# Designing a minibinder for a SixA family phosphatase

A site that mixes greasy side chains with charged and polar groups poses a chemical problem: a binder must cover the former without stranding the latter away from water. Here the site belongs to a SixA phosphatase family protein from Echinicola, and the binder is a helical protein of 63 residues.

Target sequence: MAKYLTLLRHGEAEPAHGFKGDFSRNLSDNGKYRLNRLGAILKERAMFFDISYVSSAQRTQETADIIDNYLSITNKEIKKDLYLADVDIIFDTLRTVSDEINQVILIGHNPGISGALAMLTNDFQINMTPGMMAILELHADSWEVGINRGMGTLKEVIQ

Starting binder: MSEARRRYVEEELREIEEQFTPGFVAWLRREFARYARRRGLSYGEGELEFAFVEFALKKIQEF

Predicted starting complex, target first:
């Protein structure tokens, strides 16, 4: 069965107050507004995911919470390792996904999430903006093989 | 560089290392070096770390 990876960058966030405050930054009102609009689109399309992987930062968890109001996600994993993760960490996480899982969403941060998108599609002109969703089809029957450079096709961007 | 500025820089560098992974900090350092080079900026001794801290505070807002 085809493997689909959806990458979602968290919504627009309030400014950090010092480095210590970055982890706890909340979504801005505009960020929440735009994510609710995204959620409505996902609901209209009857979108669903077998599992979500969510960075443990406040802004990524809030993004996941808003999206959860609009669609079905069977399992959710909140992971500290995804906080400001680079491409290697994102890929390591995704390569270990059970092959009985077919629909994955990962909610994370730049620059790593844009790097992951670029590497998978072999298209380095793409940059993810806050609240941007990219839907990829992977050209493999396993996550270990599919999560490699050039193995993904960008099917749709929703924002 | 004043003692107050030195203490500020020391505290902020400690927080950077406590908040972020070594890999992310190294990436911030590379981005700062690239930024400074592209703009022709150079810093006296003691001013480099202050400039890095200020750069990093602005940079993290992007993520």
């Amino acid at each position: 069965m085809a493997k689909y990876l959806t990458l979602l960058r968290h919504g627009e966030a309030e400014p950090a107050h010092g480095f210590k405050g970055d982890f706890s930054r909340n979504l801005s009102d505009n960020g929440k507004y735009r994510l609710n609009r995204l959620g409505a689109i996902l609901k209209e399309r009857a979108m669903f995911f077998d599992i979500s992987y969510v960075s443990s930062a406040q802004r990524t968890q809030e993004t996941a919470d808003i999206i959860d109001n609009y669609l079905s996600i069977t399992n959710k994993e909140i992971k500290k390792d995804l906080y400001l993760a680079d491409v290697d960490i994102i890929f390591d996480t995704l390569r270990t996904v059970s092959d009985e899982i077919n629909q994955v969403i990962l909610i994370g941060h730049n620059p790593g999430i844009s790097g992951a998108l670029a590497m998978l599609t072999n298209d380095f002109q793409i940059n993810m903006t806050p609240g941007m969703m990219a839907i990829l089809e992977l050209h493999a029957d396993s996550w270990e093989v599919g999560i490699n450079r050039g193995m993904g096709t960008l099917k749709e961007v929703i924002q | 560089m004043s003692e107050a500025r030195r203490r500020y820089v020391e505290e902020e560098l400690r927080e950077i290392e406590e908040q972020f992974t070594p890999g992310f900090v190294a990436w911030l350092r590379r981005e700062f070096a690239r930024y400074a080079r592209r703009r022709g900026l150079s810093y006296g001794e003691g001013e480099l770390e202050f400039a890095f801290v200020e750069f990093a505070l602005k940079k993290i807002q992007e993520f």

All structures and changes in binding described here are computed, not measured. Each design makes one substitution in the baseline, the best binder so far.

## Design 1

The substitution is F to Q at position 63, the binder's C-terminus. F63 packs against target L84, N110 and P111, and its backbone hydrogen-bonds to target H10, R59 and H109. Predicted affinity rises, and this becomes the baseline. Q63 keeps only the H10 bond and the N110 packing, so contacts do not explain the gain; a polar side chain may suit these polar surroundings better.

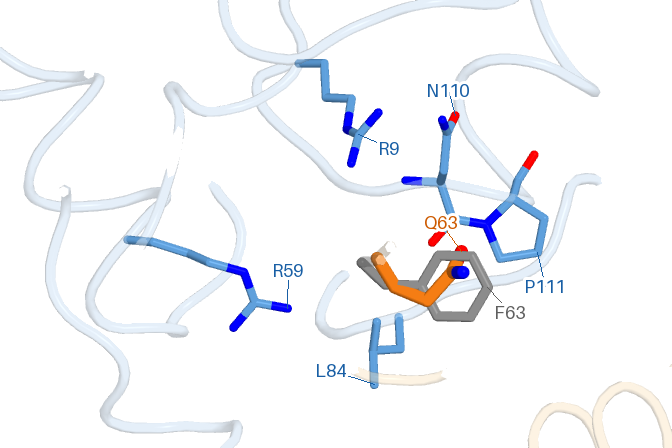
F to Q at position 63 (old side chain gray, new orange), with target R9, R59, L84, N110 and P111 in blue. Each close-up shows one of several predicted models, with close polar atoms joined by dashes; only those that persist from model to model count as bonds in the text.

## Design 2

Next comes Q to A at position 19, in helix 1, where glutamine rests against target K20. This is a predicted upgrade and is carried forward. A19 touches both target F19 and K20, and binder E15 now reaches K20. The small side chain probably lets the helix settle closer.

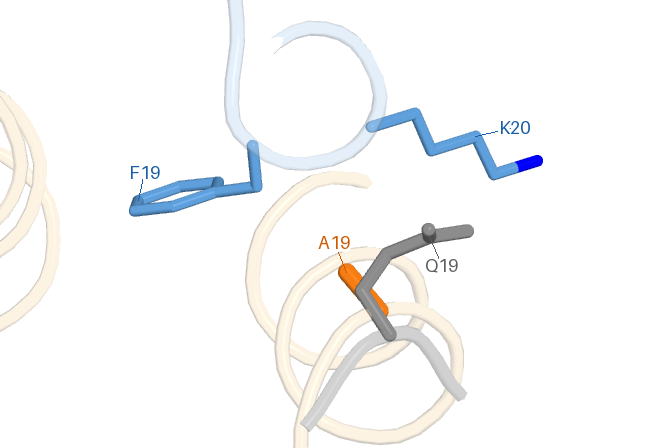
Q to A at position 19, with target F19 and K20.

## Design 3

L to G at position 57 removes a helix 3 side chain lying against target G18 and F19. Per the model, affinity drops sharply. G57 only grazes target F19, and binder A19 and A56 lose that ring, despite new contacts elsewhere. Glycine likely leaves a cavity and may loosen the helix.

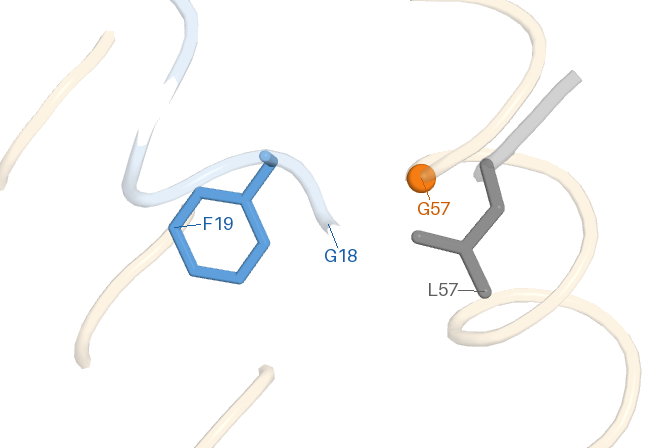
L to G at position 57, with target G18 and F19.

## Design 4

F to L at position 20 alters a loop residue that touches target F19, D22, Y83 and L84. The variant is predicted to bind far worse than the baseline. No reliable bound structure emerges, but leucine may be unable to span the surface a flat ring covers.

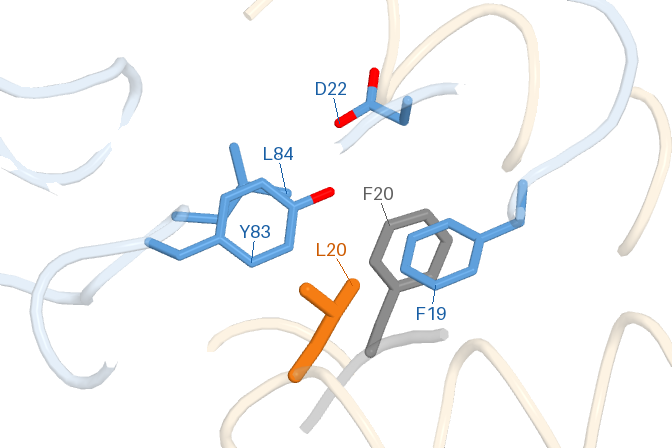
F to L at position 20, with target F19, D22, Y83 and L84.

## Design 5

Q to E at position 63 charges a residue that contacts target H10 and N110. Modelled engagement is reduced. E63 gains a salt bridge to target R9 and a backbone bond to R59, while binder F20 loses target Y83. Stripping water from the carboxylate may cost more than the salt bridge repays.

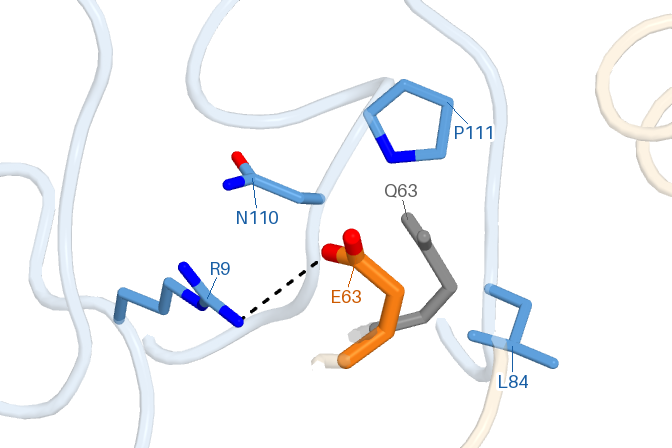
Q to E at position 63, with target R9, L84, N110 and P111.

## Design 6

The substitution is Q to M at position 61, in helix 3. Q61 packs against target P15 and A16, hydrogen-bonds to the A16 backbone, and bonds through its own backbone to target R25. The predicted loss of affinity is large, and the placement is uncertain. Methionine lacks the amide, so the A16 bond is a likely casualty.

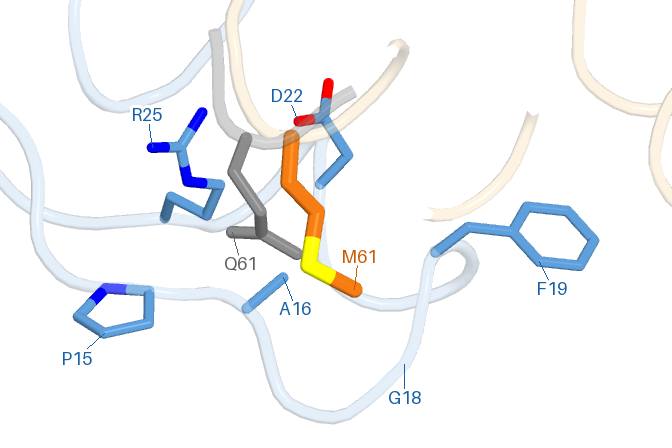
Q to M at position 61, with target P15, A16, G18, F19, D22 and R25.

## Design 7

V to T at position 53 changes a helix 3 residue that leans on target F19. This is a major predicted downgrade, with no dependable bound arrangement. The side chains are similar in shape, which suggests that a hydroxyl is unwelcome in this nonpolar spot.

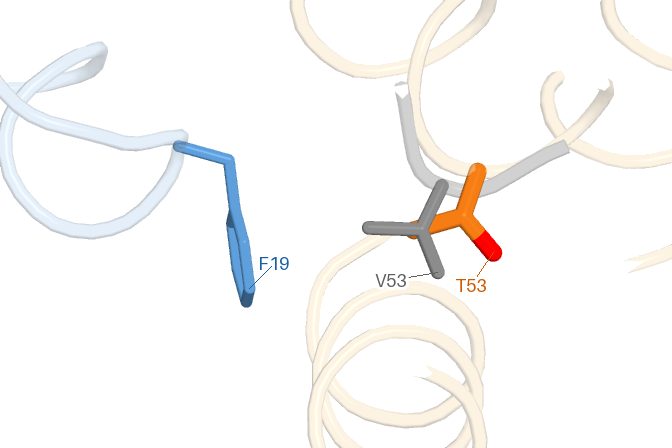
V to T at position 53, with target F19.

## Design 8

Q to F at position 63 restores the original residue in place of the glutamine contacting target H10 and N110. The model indicates lower affinity. F63 recovers its packing on target L84 and P111 and its backbone bonds to R59 and H109. As in design 1, more contacts need not mean better predicted binding.

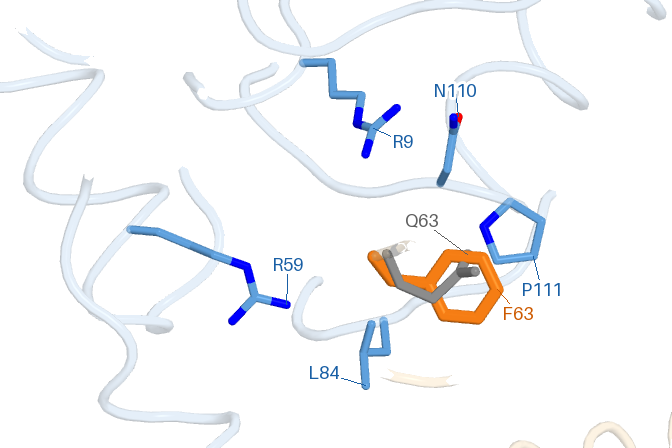
Q to F at position 63, with target R9, R59, L84, N110 and P111.

## Design 9

F to R at position 20 replaces the ring touching target F19, D22, Y83 and L84. The result is a much poorer predicted binder, which cannot be placed reliably. Although target D22 offers an opposite charge, the mostly hydrophobic patch probably disfavors arginine.

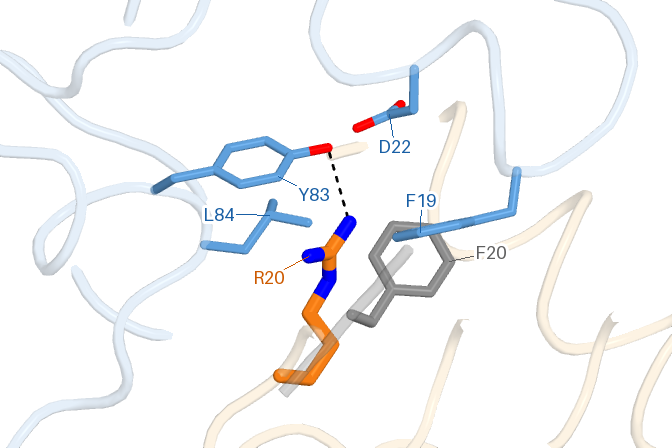
F to R at position 20, with target F19, D22, Y83 and L84.

## Design 10

A to M at position 56 enlarges a helix 3 residue in contact with target F19. Computed engagement falls steeply, and no trustworthy complex results. There may be room for little more than a methyl group here.

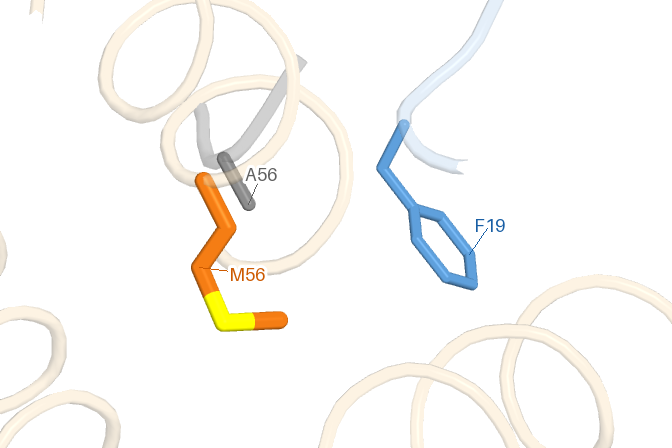
A to M at position 56, with target F19.

## Design 11

E to Y at position 18 replaces a helix 1 glutamate that forms a salt bridge with target K20. Predicted affinity declines. Y18 merely brushes the lysine, and binder Q63 loses its packing on target N110. The missing charge pair is the simplest explanation.

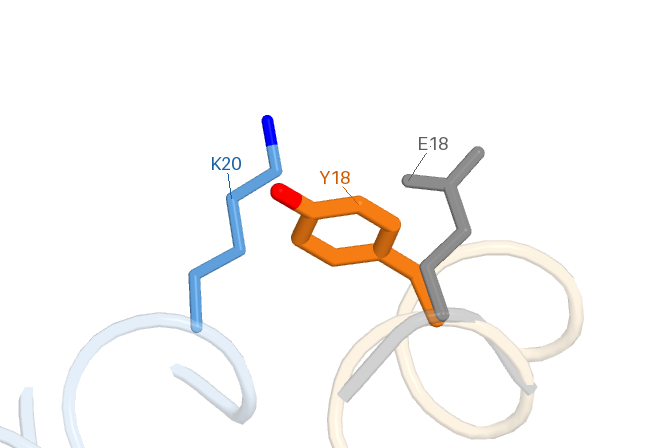
E to Y at position 18, with target K20.

## Design 12

F to Y at position 20 adds a hydroxyl to the ring contacting target F19, D22, Y83 and L84. This amounts to a severe predicted downgrade. Y20 keeps these partners except D22, while binder A19 loses target F19 and binder Q63 loses target N110. The pocket seems to need both phenylalanine's shape and its nonpolar character.

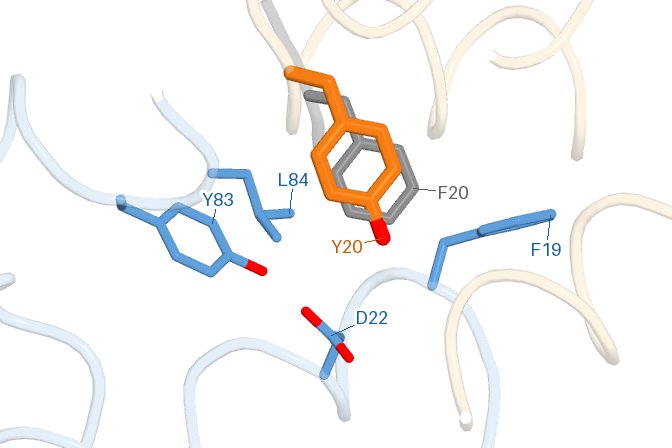
F to Y at position 20, with target F19, D22, Y83 and L84.

## Design 13

Q to N at position 63 shortens the amide residue contacting target H10 and N110. Per the model, affinity is about unchanged, and the baseline stays. N63 adds backbone bonds to target R59 and H109, touches L84 and hydrogen-bonds to the N110 backbone. Either neutral amide apparently serves.

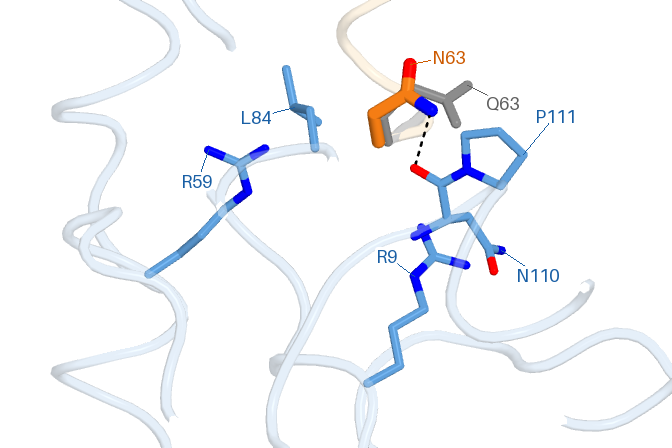
Q to N at position 63, with target R9, R59, L84, N110 and P111.

## Design 14

A to R at position 19 replaces the methyl group touching target F19 and K20. The variant is expected to bind far worse. R19 touches only K20; despite some new packing elsewhere, binder F20 loses target D22 and binder I60 loses its backbone bond to target R25. Bulk and a positive charge beside lysine probably both interfere.

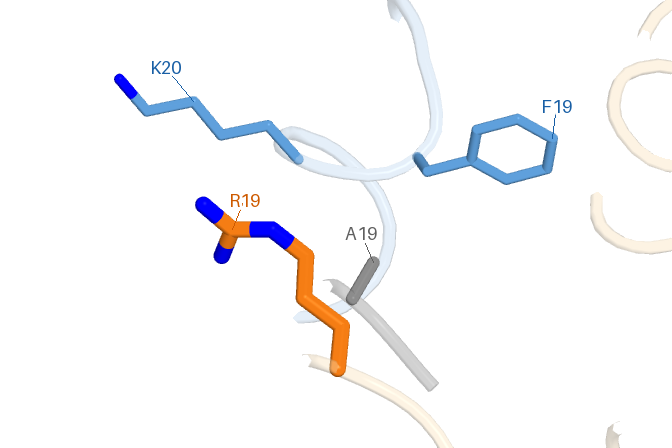
A to R at position 19, with target F19 and K20.

## Design 15

L to A at position 57 trims the side chain covering target G18 and F19. Modelled engagement is greatly reduced. A57 scarcely reaches either, and new salt bridges from binder E12 and E15 to target K20 do not compensate. Since alanine favors helices, lost hydrophobic bulk best explains both this result and design 3.

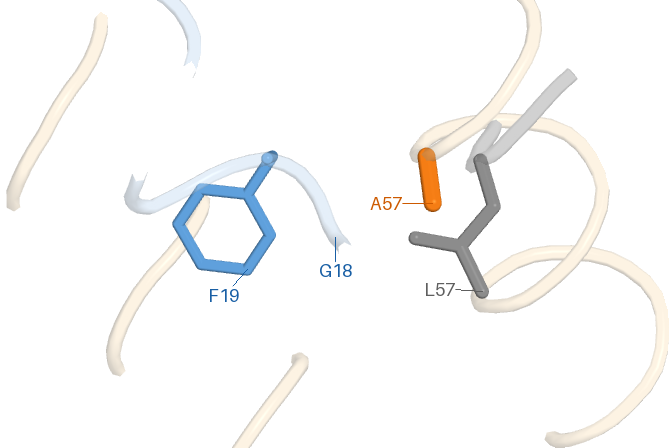
L to A at position 57, with target G18 and F19.

## Design 16

E to R at position 15 reverses the charge of a helix 1 residue lying against target F19 and K20. Predicted affinity suffers a large loss, and the binding geometry is uncertain. Repulsion from target K20 is a plausible cause.

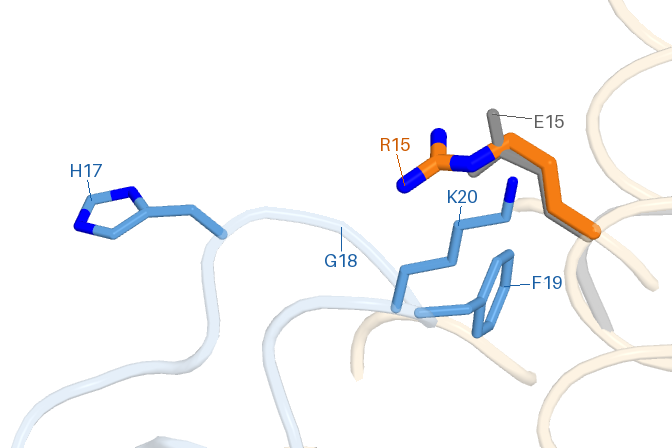
E to R at position 15, laid onto the earlier design's pose, with target H17, G18, F19 and K20.

## Design 17

I to L at position 16 rearranges a helix 1 side chain that packs against target F19. This is a predicted upgrade and becomes the baseline. L16 has the same partner, so contacts alone give no explanation. Leucine may fit the ring better, or help through its greater helix propensity.

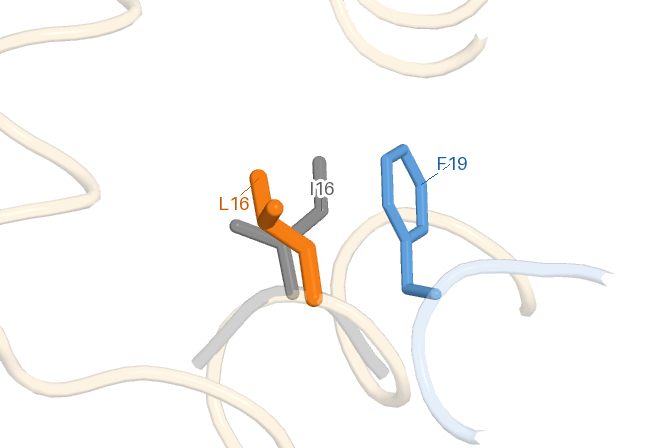
I to L at position 16, with target F19.

## Design 18

Q to N at position 61 shortens the residue contacting target P15, A16 and R25. The model indicates similar affinity, so Q61 stays. N61 loses the packing on A16 but keeps P15 and the hydrogen bonds to A16 and R25. Together with design 6, this suggests the amide matters more than its reach.

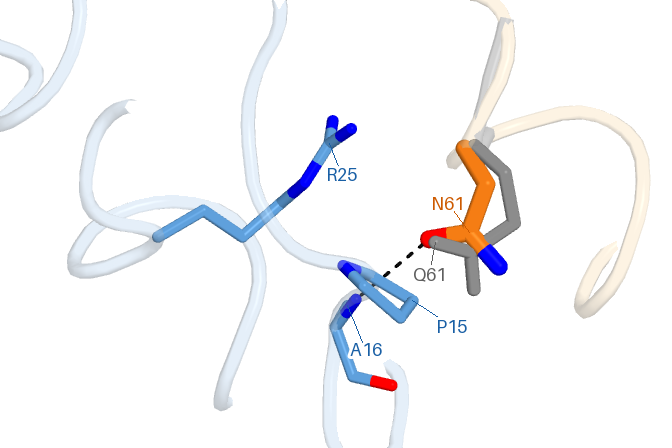
Q to N at position 61, with target P15, A16 and R25.

## Design 19

Q to S at position 63 shrinks the residue contacting target H10 and N110. The variant is predicted to bind about as well as the baseline, which stands. S63 keeps the H10 bond, hydrogen-bonds to target R59 and pairs backbones with N110, while binder F20 loses target Y83. Neutral polarity seems to count more than exact shape.

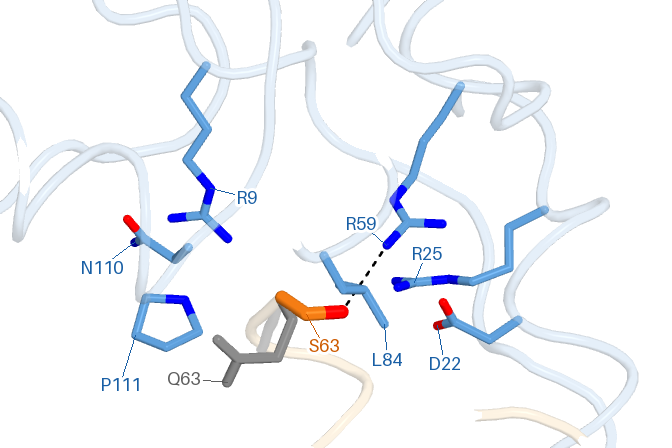
Q to S at position 63, with target R9, D22, R25, R59, L84, N110 and P111.

## What the target wants

The best binder is design 17, combining L16, A19 and Q63. It is predicted to bind far better than the starting design, with a confidently modelled interface.

Final binder: MSEARRRYVEEELRELEEAFTPGFVAWLRREFARYARRRGLSYGEGELEFAFVEFALKKIQEQ

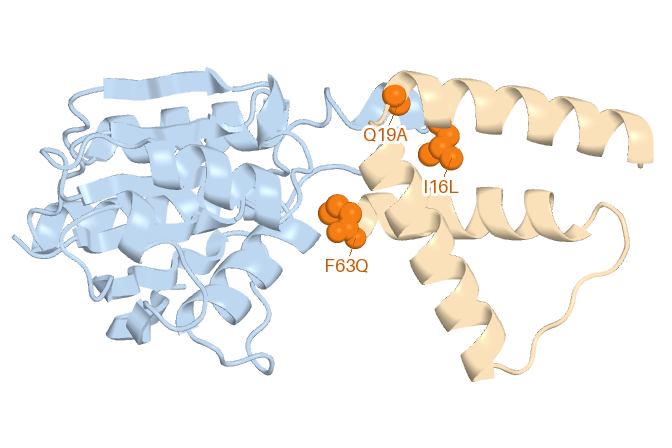
The final complex, with the target pale blue, the binder pale orange and side chains that differ from the start as orange spheres.

The predictions favor a closely fitted nonpolar enclosure around target F19: leucine at binder positions 16 and 57, alanine at 19 and 56, valine at 53, and phenylalanine at 20, which also reaches target Y83 and L84. They disfavor enlarging the alanines, trimming L57, adding a hydroxyl at 53, or even conservative changes to F20. Binder F24, W27, I60 and E62 also make contact but are untested.

Around this core, the predictions favor glutamate at binder positions 15 and 18 near target K20, an amide at 61 for the target A16 backbone, and a neutral polar residue at 63. They argue against positive charge near K20, and against phenylalanine or glutamate at the C-terminus, however attractive the added contacts look.